A histidine on one of the helices of the target, a CdiI immunity protein domain-containing protein from Paenibacillus, sits where the three binding loops (CDRs) of a nanobody meet. Its ring can both form hydrogen bonds and support nonpolar side chains. All the structures and shifts in binding described here come from computation, and none has been measured.

Target sequence: MSEDNFVTFEHYMAMYSVNNNLPPSLERLVEHFELYRTMESNEIVHELIKQIVLFKNHEFTSELVEILEMYGNGISLEQFRVLIDPLINAISK

Starting nanobody: QVQLVESGGGLVQAGGSLRLSCAASGRTAVLGTMGWFRQAPGKEREFVAAISRLDGSTYYADSVKGRFTISRDNAKNTVYLQMNSLKPEDTAVYYCAAGWSLSSPGTSPDEVDYWGQGTQVTVSS

This is the structural model for those sequences.
């Protein structure tokens, strides 16, 4: 309901889990992002990136955990946090 | 794995109002767009209104603009269609529709990934 919602990231991860049976890796998340950008508007893609950036510096941990428990195919919070910075670097170029 | 259940249909006199609800269950996070189509007897299913679950953008068929309002409650995975100033030509089975919310707003049946069972709306003159 607030401006700090994660509905777009949740959608991206839900679609990841439909298309992949394996836990996220940098390669799989980047490949999924490229598919997502062909299927969504530039505005939604920019919103996705914005939402991913909000997870930096250990912020919004409970929101992230909830989404990963539902759609992360078994990845742990600690494993996912290692991927955040390299993912942002890969998808923002 | 998404199920859509409509409610709120019924009989109403011309000029009246109805509010339809559609609740989504199952793997609802895959949904980017939810909305409504309708089908009058002997006619093809036609777009009525849609709303993006991602950014709240709304889309309306010309025939209902100004009279119908679509809204959402993402916490309940529910969309609503407020239908005001109803006319006999609004009589139809109204179907909840949902899709992946791609760059297309879901205004064509081809863009719909999930359908509800429909709810009858009858507007008497």
């Amino acid at each position: 309901m607030s401006e700090d919602n994660f509905v777009t990231f949740e959608h991206y991860m839900a679609m990841y889990s439909v298309n992949n049976n394996l836990p996220p890796s940098l390669e799989r998340l980047v490949e999924h992002f490229e598919l997502y950008r062909t299927m969504e508007s530039n505005e939604i893609v920019h919103e996705l990136i914005k939402q991913i950036v909000l997870f930096k510096n250990h912020e919004f941990t409970s929101e992230l955990v909830e989404i990963l428990e539902m759609y992360g195919n078994g990845i742990s919070l600690e494993q996912f946090r290692v991927l955040i910075d390299p993912l942002i670097n890969a998808i923002s170029k | 794995q998404v199920q859509l259940v409509e409610s709120g249909g019924g009989l109403v006199q011309a000029g009246g109002s109805l509010r339809l609800s559609c609740a989504a269950s199952g793997r609802t996070a895959v949904l980017g767009t939810m909305g409504w189509f309708r089908q009058a007897p002997g006619k093809e299913r036609e777009f009525v209104a849609a709303i993006s679950r991602l950014d709240g953008s709304t889309y309306y068929a010309d025939s209902v603009k100004g009279r119908f309002t679509i809204s959402r409650d993402n916490a309940k995975n529910t969309v609503y269609l407020q239908m005001n100033s109803l006319k006999p030509e609004d009589t139809a089975v109204y179907y909840c529709a949902a899709g992946w919310s791609l760059s297309s707003p879901g205004t064509s049946p081809d863009e719909v990934d999930y359908w509800g069972q429909g709810t009858q709306v009858t507007v008497s003159s």

Numbering runs sequentially along each chain and follows no antibody convention. The histidine is target H11, and it hydrogen-bonds to the binder's backbone at V30 and W100. Every change below is made in the binder, and each step is compared with the baseline, the best design so far.

## Step 1: V30I+L54Y

Besides its bond to H11, V30 in CDR1 rests on target A14 and M15, while L54 in CDR2 lies against target H11 and I44. With both changes, predicted binding is improved, and the pair enters the baseline.

I30 keeps the valine's contacts, and Y54 stays on I44 but trades H11 for target E47. The extra carbon may fill the nonpolar patch better, or the tyrosine may suit a partly polar surface, but neither change can be credited alone.

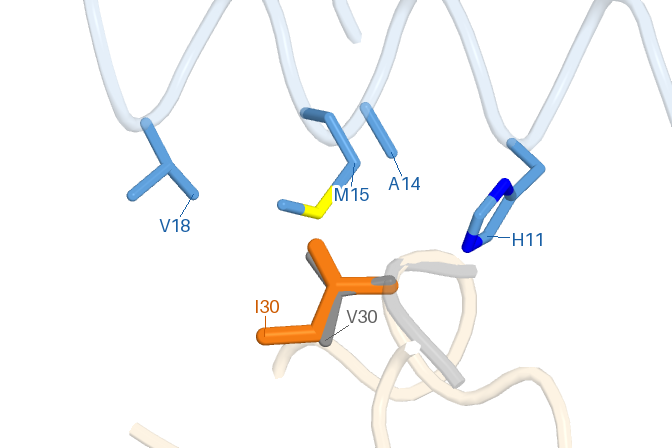
V30I is shown with target H11, A14, M15 and V18, with the old side chain in gray, the new one in orange and the target's residues in blue. Dashes in these pictures mark polar contacts in a single prediction; the text counts only contacts that most of the models share.

## Step 2: R53Y

R53 in CDR2 leans on target V7 and forms a salt bridge with E10. The change is predicted to be neutral, so the baseline keeps arginine.

Y53 only grazes V7 and cannot make the salt bridge. The contacts do not explain why that loss is tolerated.

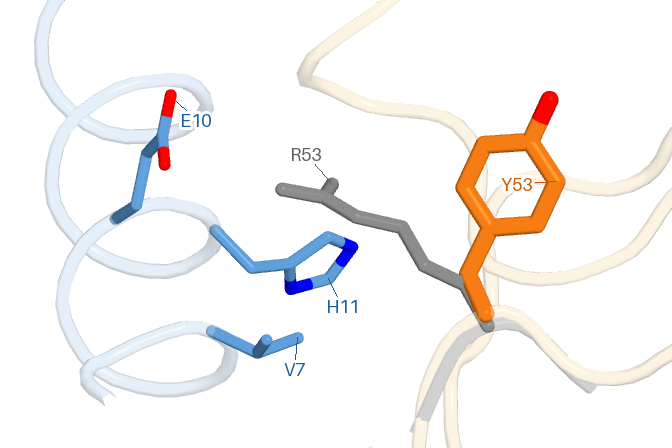
R53Y is shown beside target V7, E10 and H11.

## Step 3: I30N+S103W

I30 covers target A14 and M15. S103 in CDR3, initially bonded backbone to backbone with target M39, lies against the target's E40–S41 loop in the baseline and hydrogen-bonds to both residues. Computed binding goes down sharply, and the pair is discarded.

The variant cannot be placed reliably on the target. Asparagine may be too polar for the patch and tryptophan too large for the loop, though their effects cannot be separated.

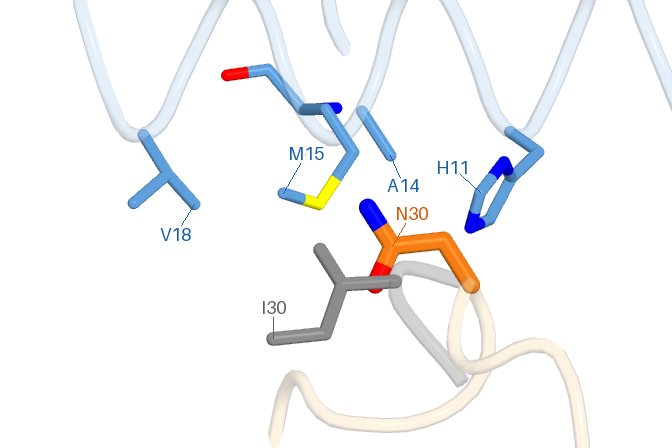
I30N is laid onto the baseline's pose, with target H11, A14, M15 and V18.

## Step 4: A29I

A29 in CDR1 nestles against target E10 and Y71. The isoleucine variant is a far poorer predicted binder, and alanine stays.

I29 keeps both neighbors and adds target A14, but binder R53 loses its salt bridge with E10. The branched side chain probably crowds a tight spot, so an added contact need not mean a better fit.

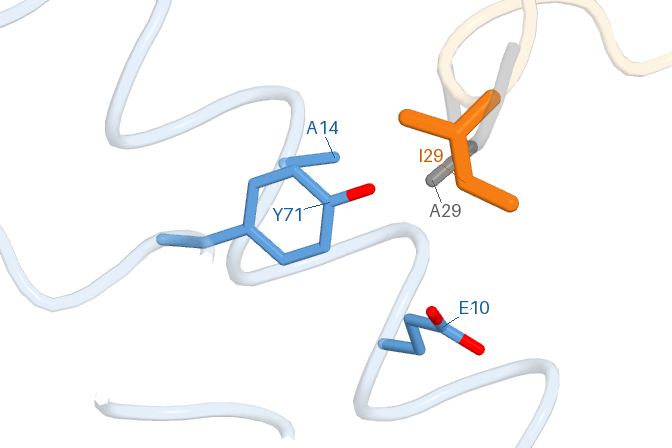
A29I appears with target E10, A14 and Y71.

## Step 5: G106L

G106 in CDR3 makes no lasting contact with the target. The predicted effect of leucine is positive, and L106 joins the baseline.

L106 has no stable target partner either, so the contacts leave the gain unexplained. Glycine is unusually flexible, and replacing it might steady the loop.

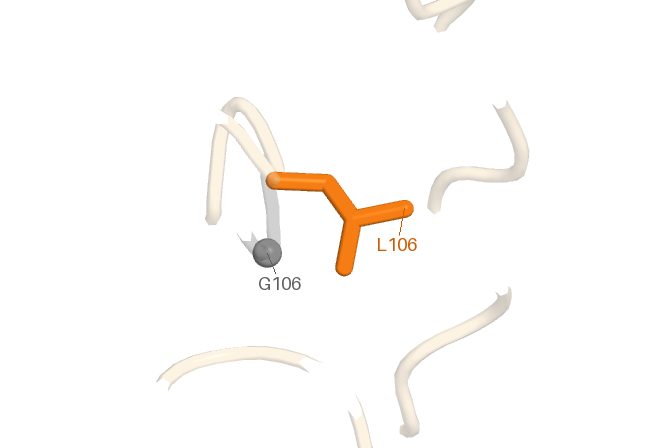
G106L is shown with no target residue near enough to be drawn.

## Step 6: I30F

I30 sits on target A14 and M15, with its backbone bonded to H11. Predicted binding is reduced, and isoleucine is retained.

F30 preserves the bond and the M15 contact, but leaves A14 for target V18. The ring is suitably nonpolar, yet it seems too large to settle where isoleucine does.

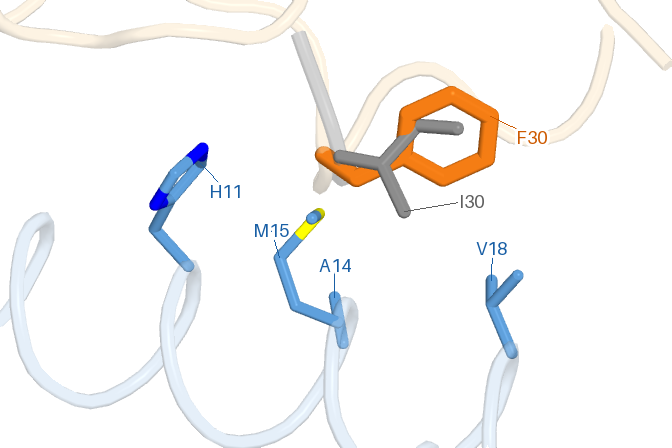
I30F is shown against target H11, A14, M15 and V18.

## Step 7: S103T

S103 fits against target E40 and S41, hydrogen-bonding through both its side chain and its backbone. Threonine is predicted to be strongly deleterious and is not kept.

T103 makes the same contacts, so these do not account for the drop. Its extra methyl group may strain a close fit or favor a different backbone shape. Even a conservative change can be costly.

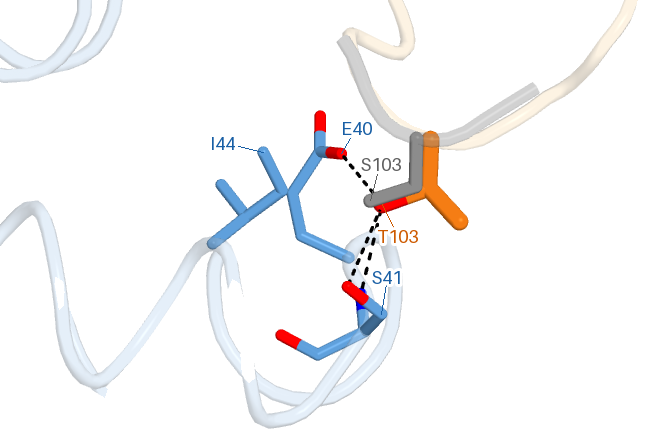
S103T appears beside target E40, S41 and I44.

## Step 8: L31F+G32R+L102N+S103R

L31 and G32 in CDR1 only brush target H11. L102 in CDR3 lies against target T8, H11 and I44 and bonds to E40 through its backbone, while S103 holds E40 and S41. Predicted binding is greatly reduced, and the baseline stands.

No trustworthy bound arrangement emerges. Losing leucine's nonpolar surface and serine's compact hydroxyl could explain this, but the bulkier CDR1 residues may also contribute.

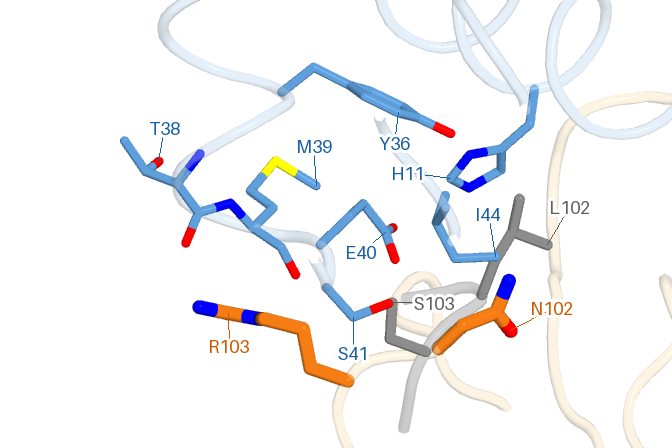
L102N+S103R is laid onto the baseline's pose, near target residues including H11, E40, S41 and I44.

## Step 9: R53L

R53 touches target V7 and pairs with the negative charge of E10. Computed binding goes down with leucine, so arginine remains.

L53 scarcely reaches V7 and has no salt bridge. Tyrosine loses the same interactions without penalty in step 2, so the missing charge cannot be the whole story. Perhaps a long side chain with a polar end suits this position better than a shorter, oily one.

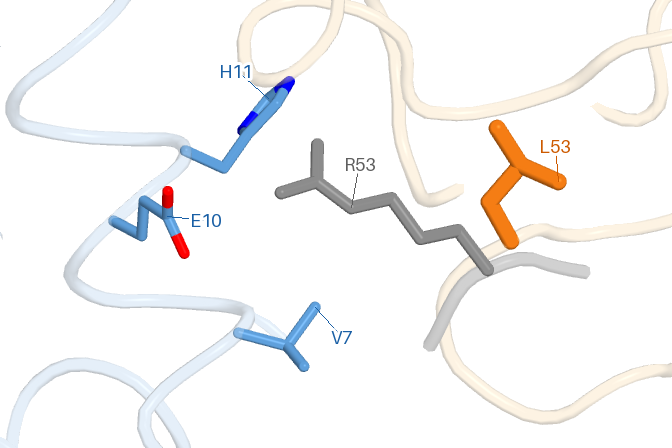
R53L is shown with target V7, E10 and H11.

## Step 10: I30S+Y54F

I30 engages target H11, A14 and M15, and Y54 lies across target I44 and E47. The predicted effect is negative, and neither change is carried forward.

The binder shifts: S30 has no persistent contact, while F54 keeps the tyrosine's partners and adds target E43. Binder R27 gains a salt bridge with target E10, binder L31 also meets E10, and binder W100 reaches target V18. Meanwhile binder A29 leaves E10 and Y71, and R53 loses its salt bridge. Serine may be too small and polar to anchor CDR1, though Y54F could share the responsibility.

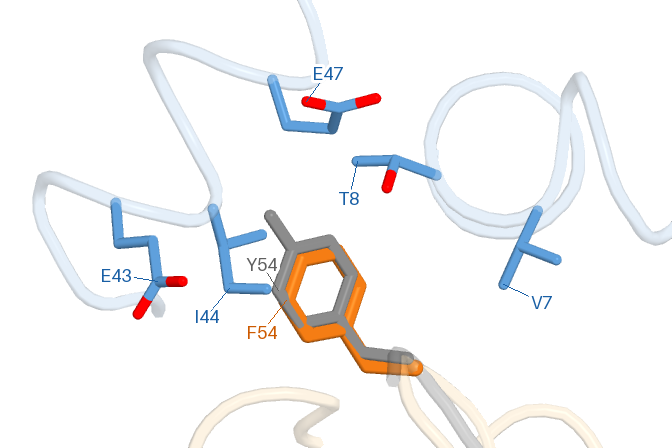
Y54F appears with target V7, T8, E43, I44 and E47.

## Step 11: R27L+S52K+W100M+D113N

R27 in CDR1 hydrogen-bonds to target S17, and W100 in CDR3 rests on target M15 with its backbone bonded to H11. S52 in CDR2 and D113 in CDR3 have no regular partners on the target. This variant is a better predicted binder, and all four changes enter the baseline.

L27 now lies against target Y71, M100 keeps the tryptophan's contacts, and K52 and N113 still make no steady ones. The gain might come from leucine meeting an aromatic ring, from methionine's flexibility, or from a more positive net charge facing a glutamate-rich site. This step cannot tell these apart.

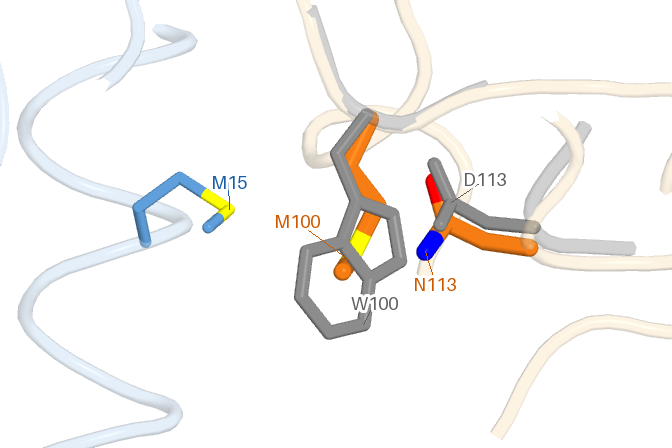
W100M+D113N is shown with target M15.

## Step 12: L27R+L31Q+L102F+S103T

L27 contacts target Y71 and L31 skims H11, while L102 covers target T8, H11 and I44 and S103 bonds to E40 and S41. Computed binding falls steeply, and the set is dropped.

The modelled placement is too uncertain to read contacts from. S103T is a plausible contributor, since it is strongly deleterious alone in step 7.

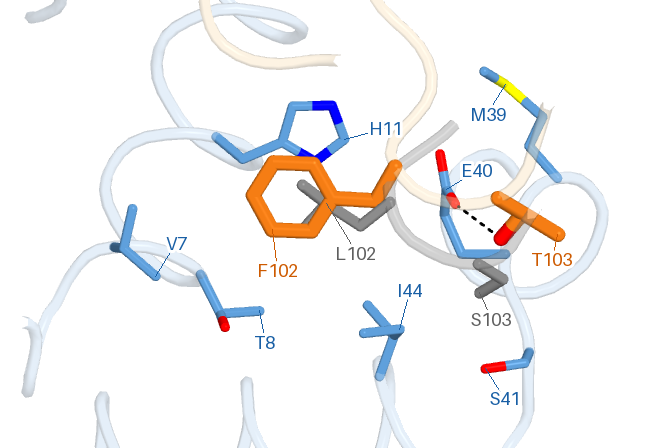
L102F+S103T is shown among target residues including T8, H11, E40, S41 and I44.

## Step 13: A29W

A29 touches target E10 and shares Y71 with binder L27. The predicted effect is strongly negative, so alanine is kept.

W29 still meets E10 and Y71, but L27 loses its hold on Y71. As with isoleucine, a larger residue here costs another binder residue a contact, which suggests that there is little spare room.

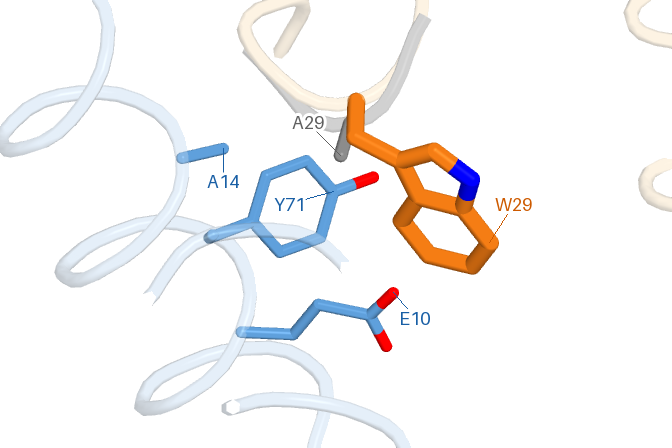
A29W is shown beside target E10, A14 and Y71.

## Step 14: L102F

L102 fits against target T8, H11 and I44, with a backbone bond to E40. Phenylalanine makes a poorer predicted binder, and leucine stays.

F102 retains these contacts and extends to target V7, which binder R53 no longer touches. The ring may overfill the space and nudge the arginine aside.

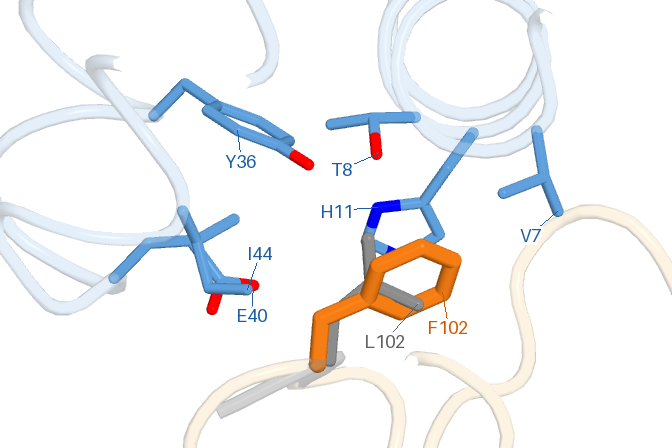
L102F appears with target V7, T8, H11, Y36, E40 and I44.

## Step 15: I30V+R53Y+L102A+S103N

I30 rests on target A14 and M15, R53 on V7 and E10, L102 on T8, H11 and I44, and S103 on E40 and S41. Together the changes are predicted to be highly deleterious, and none is adopted.

There is no dependable pose to inspect. Valine is present at 30 in the starting design and R53Y alone is neutral in step 2, so suspicion falls on the CDR3 pair, although neither is tested alone.

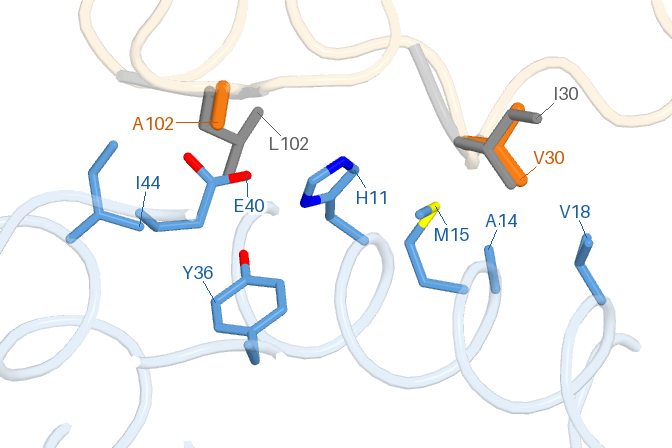
I30V+L102A is shown with target residues including H11, A14, M15, E40 and I44.

## Step 16: L27F+L31K+L102S+S103F

L27 leans on target Y71, and L31 lightly touches H11. L102 spans target T8, H11 and I44, next to S103 on the E40–S41 loop. Predicted binding is much reduced, leaving the baseline as it is.

Again the binder finds no convincing position. A small polar residue at 102 and a bulky ring at 103 reverse the existing chemistry, which may be the cause, but the CDR1 changes cannot be cleared.

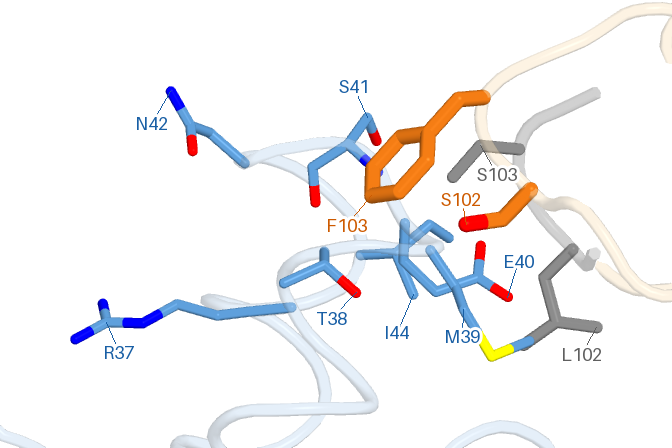
S103F+L102S is laid onto the baseline's pose, near target residues including M39, E40, S41 and I44.

## The final design and what the target wants

The best design is the baseline from step 11, which carries R27L+V30I+S52K+L54Y+W100M+G106L+D113N. It is a far better predicted binder than the start, and its interface is modelled with confidence.

Final nanobody: QVQLVESGGGLVQAGGSLRLSCAASGLTAILGTMGWFRQAPGKEREFVAAIKRYDGSTYYADSVKGRFTISRDNAKNTVYLQMNSLKPEDTAVYYCAAGMSLSSPLTSPDEVNYWGQGTQVTVSS

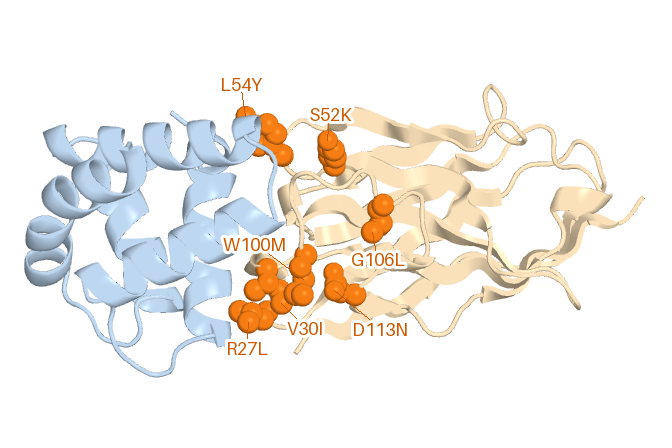
The whole final complex shows the target in pale blue, the binder in pale orange and the side chains that differ from the start as orange spheres.

The predictions favor a binder that holds target H11 through backbone bonds from positions 30 and 100, with medium-sized nonpolar side chains around it. Isoleucine at 30 suits target A14 and M15, and leucine at 102 suits T8, H11 and I44, while phenylalanine does worse at both. Leucine at 27 on target Y71, tyrosine at 54 on I44 and E47, and methionine at 100 on M15 are supported only as parts of combinations. Leucine at 106 helps without any steady target contact.

At the polar parts of the site, the favored design bonds to target E40 through binder S101, the L102 backbone and S103, which also holds S41. Arginine at 53 pairs with target E10, although tyrosine does about as well and leucine does worse. Above all, the predictions favor keeping alanine at 29 and serine at 103 and avoiding added bulk at either, since every variant that enlarges one of them is a far poorer predicted binder.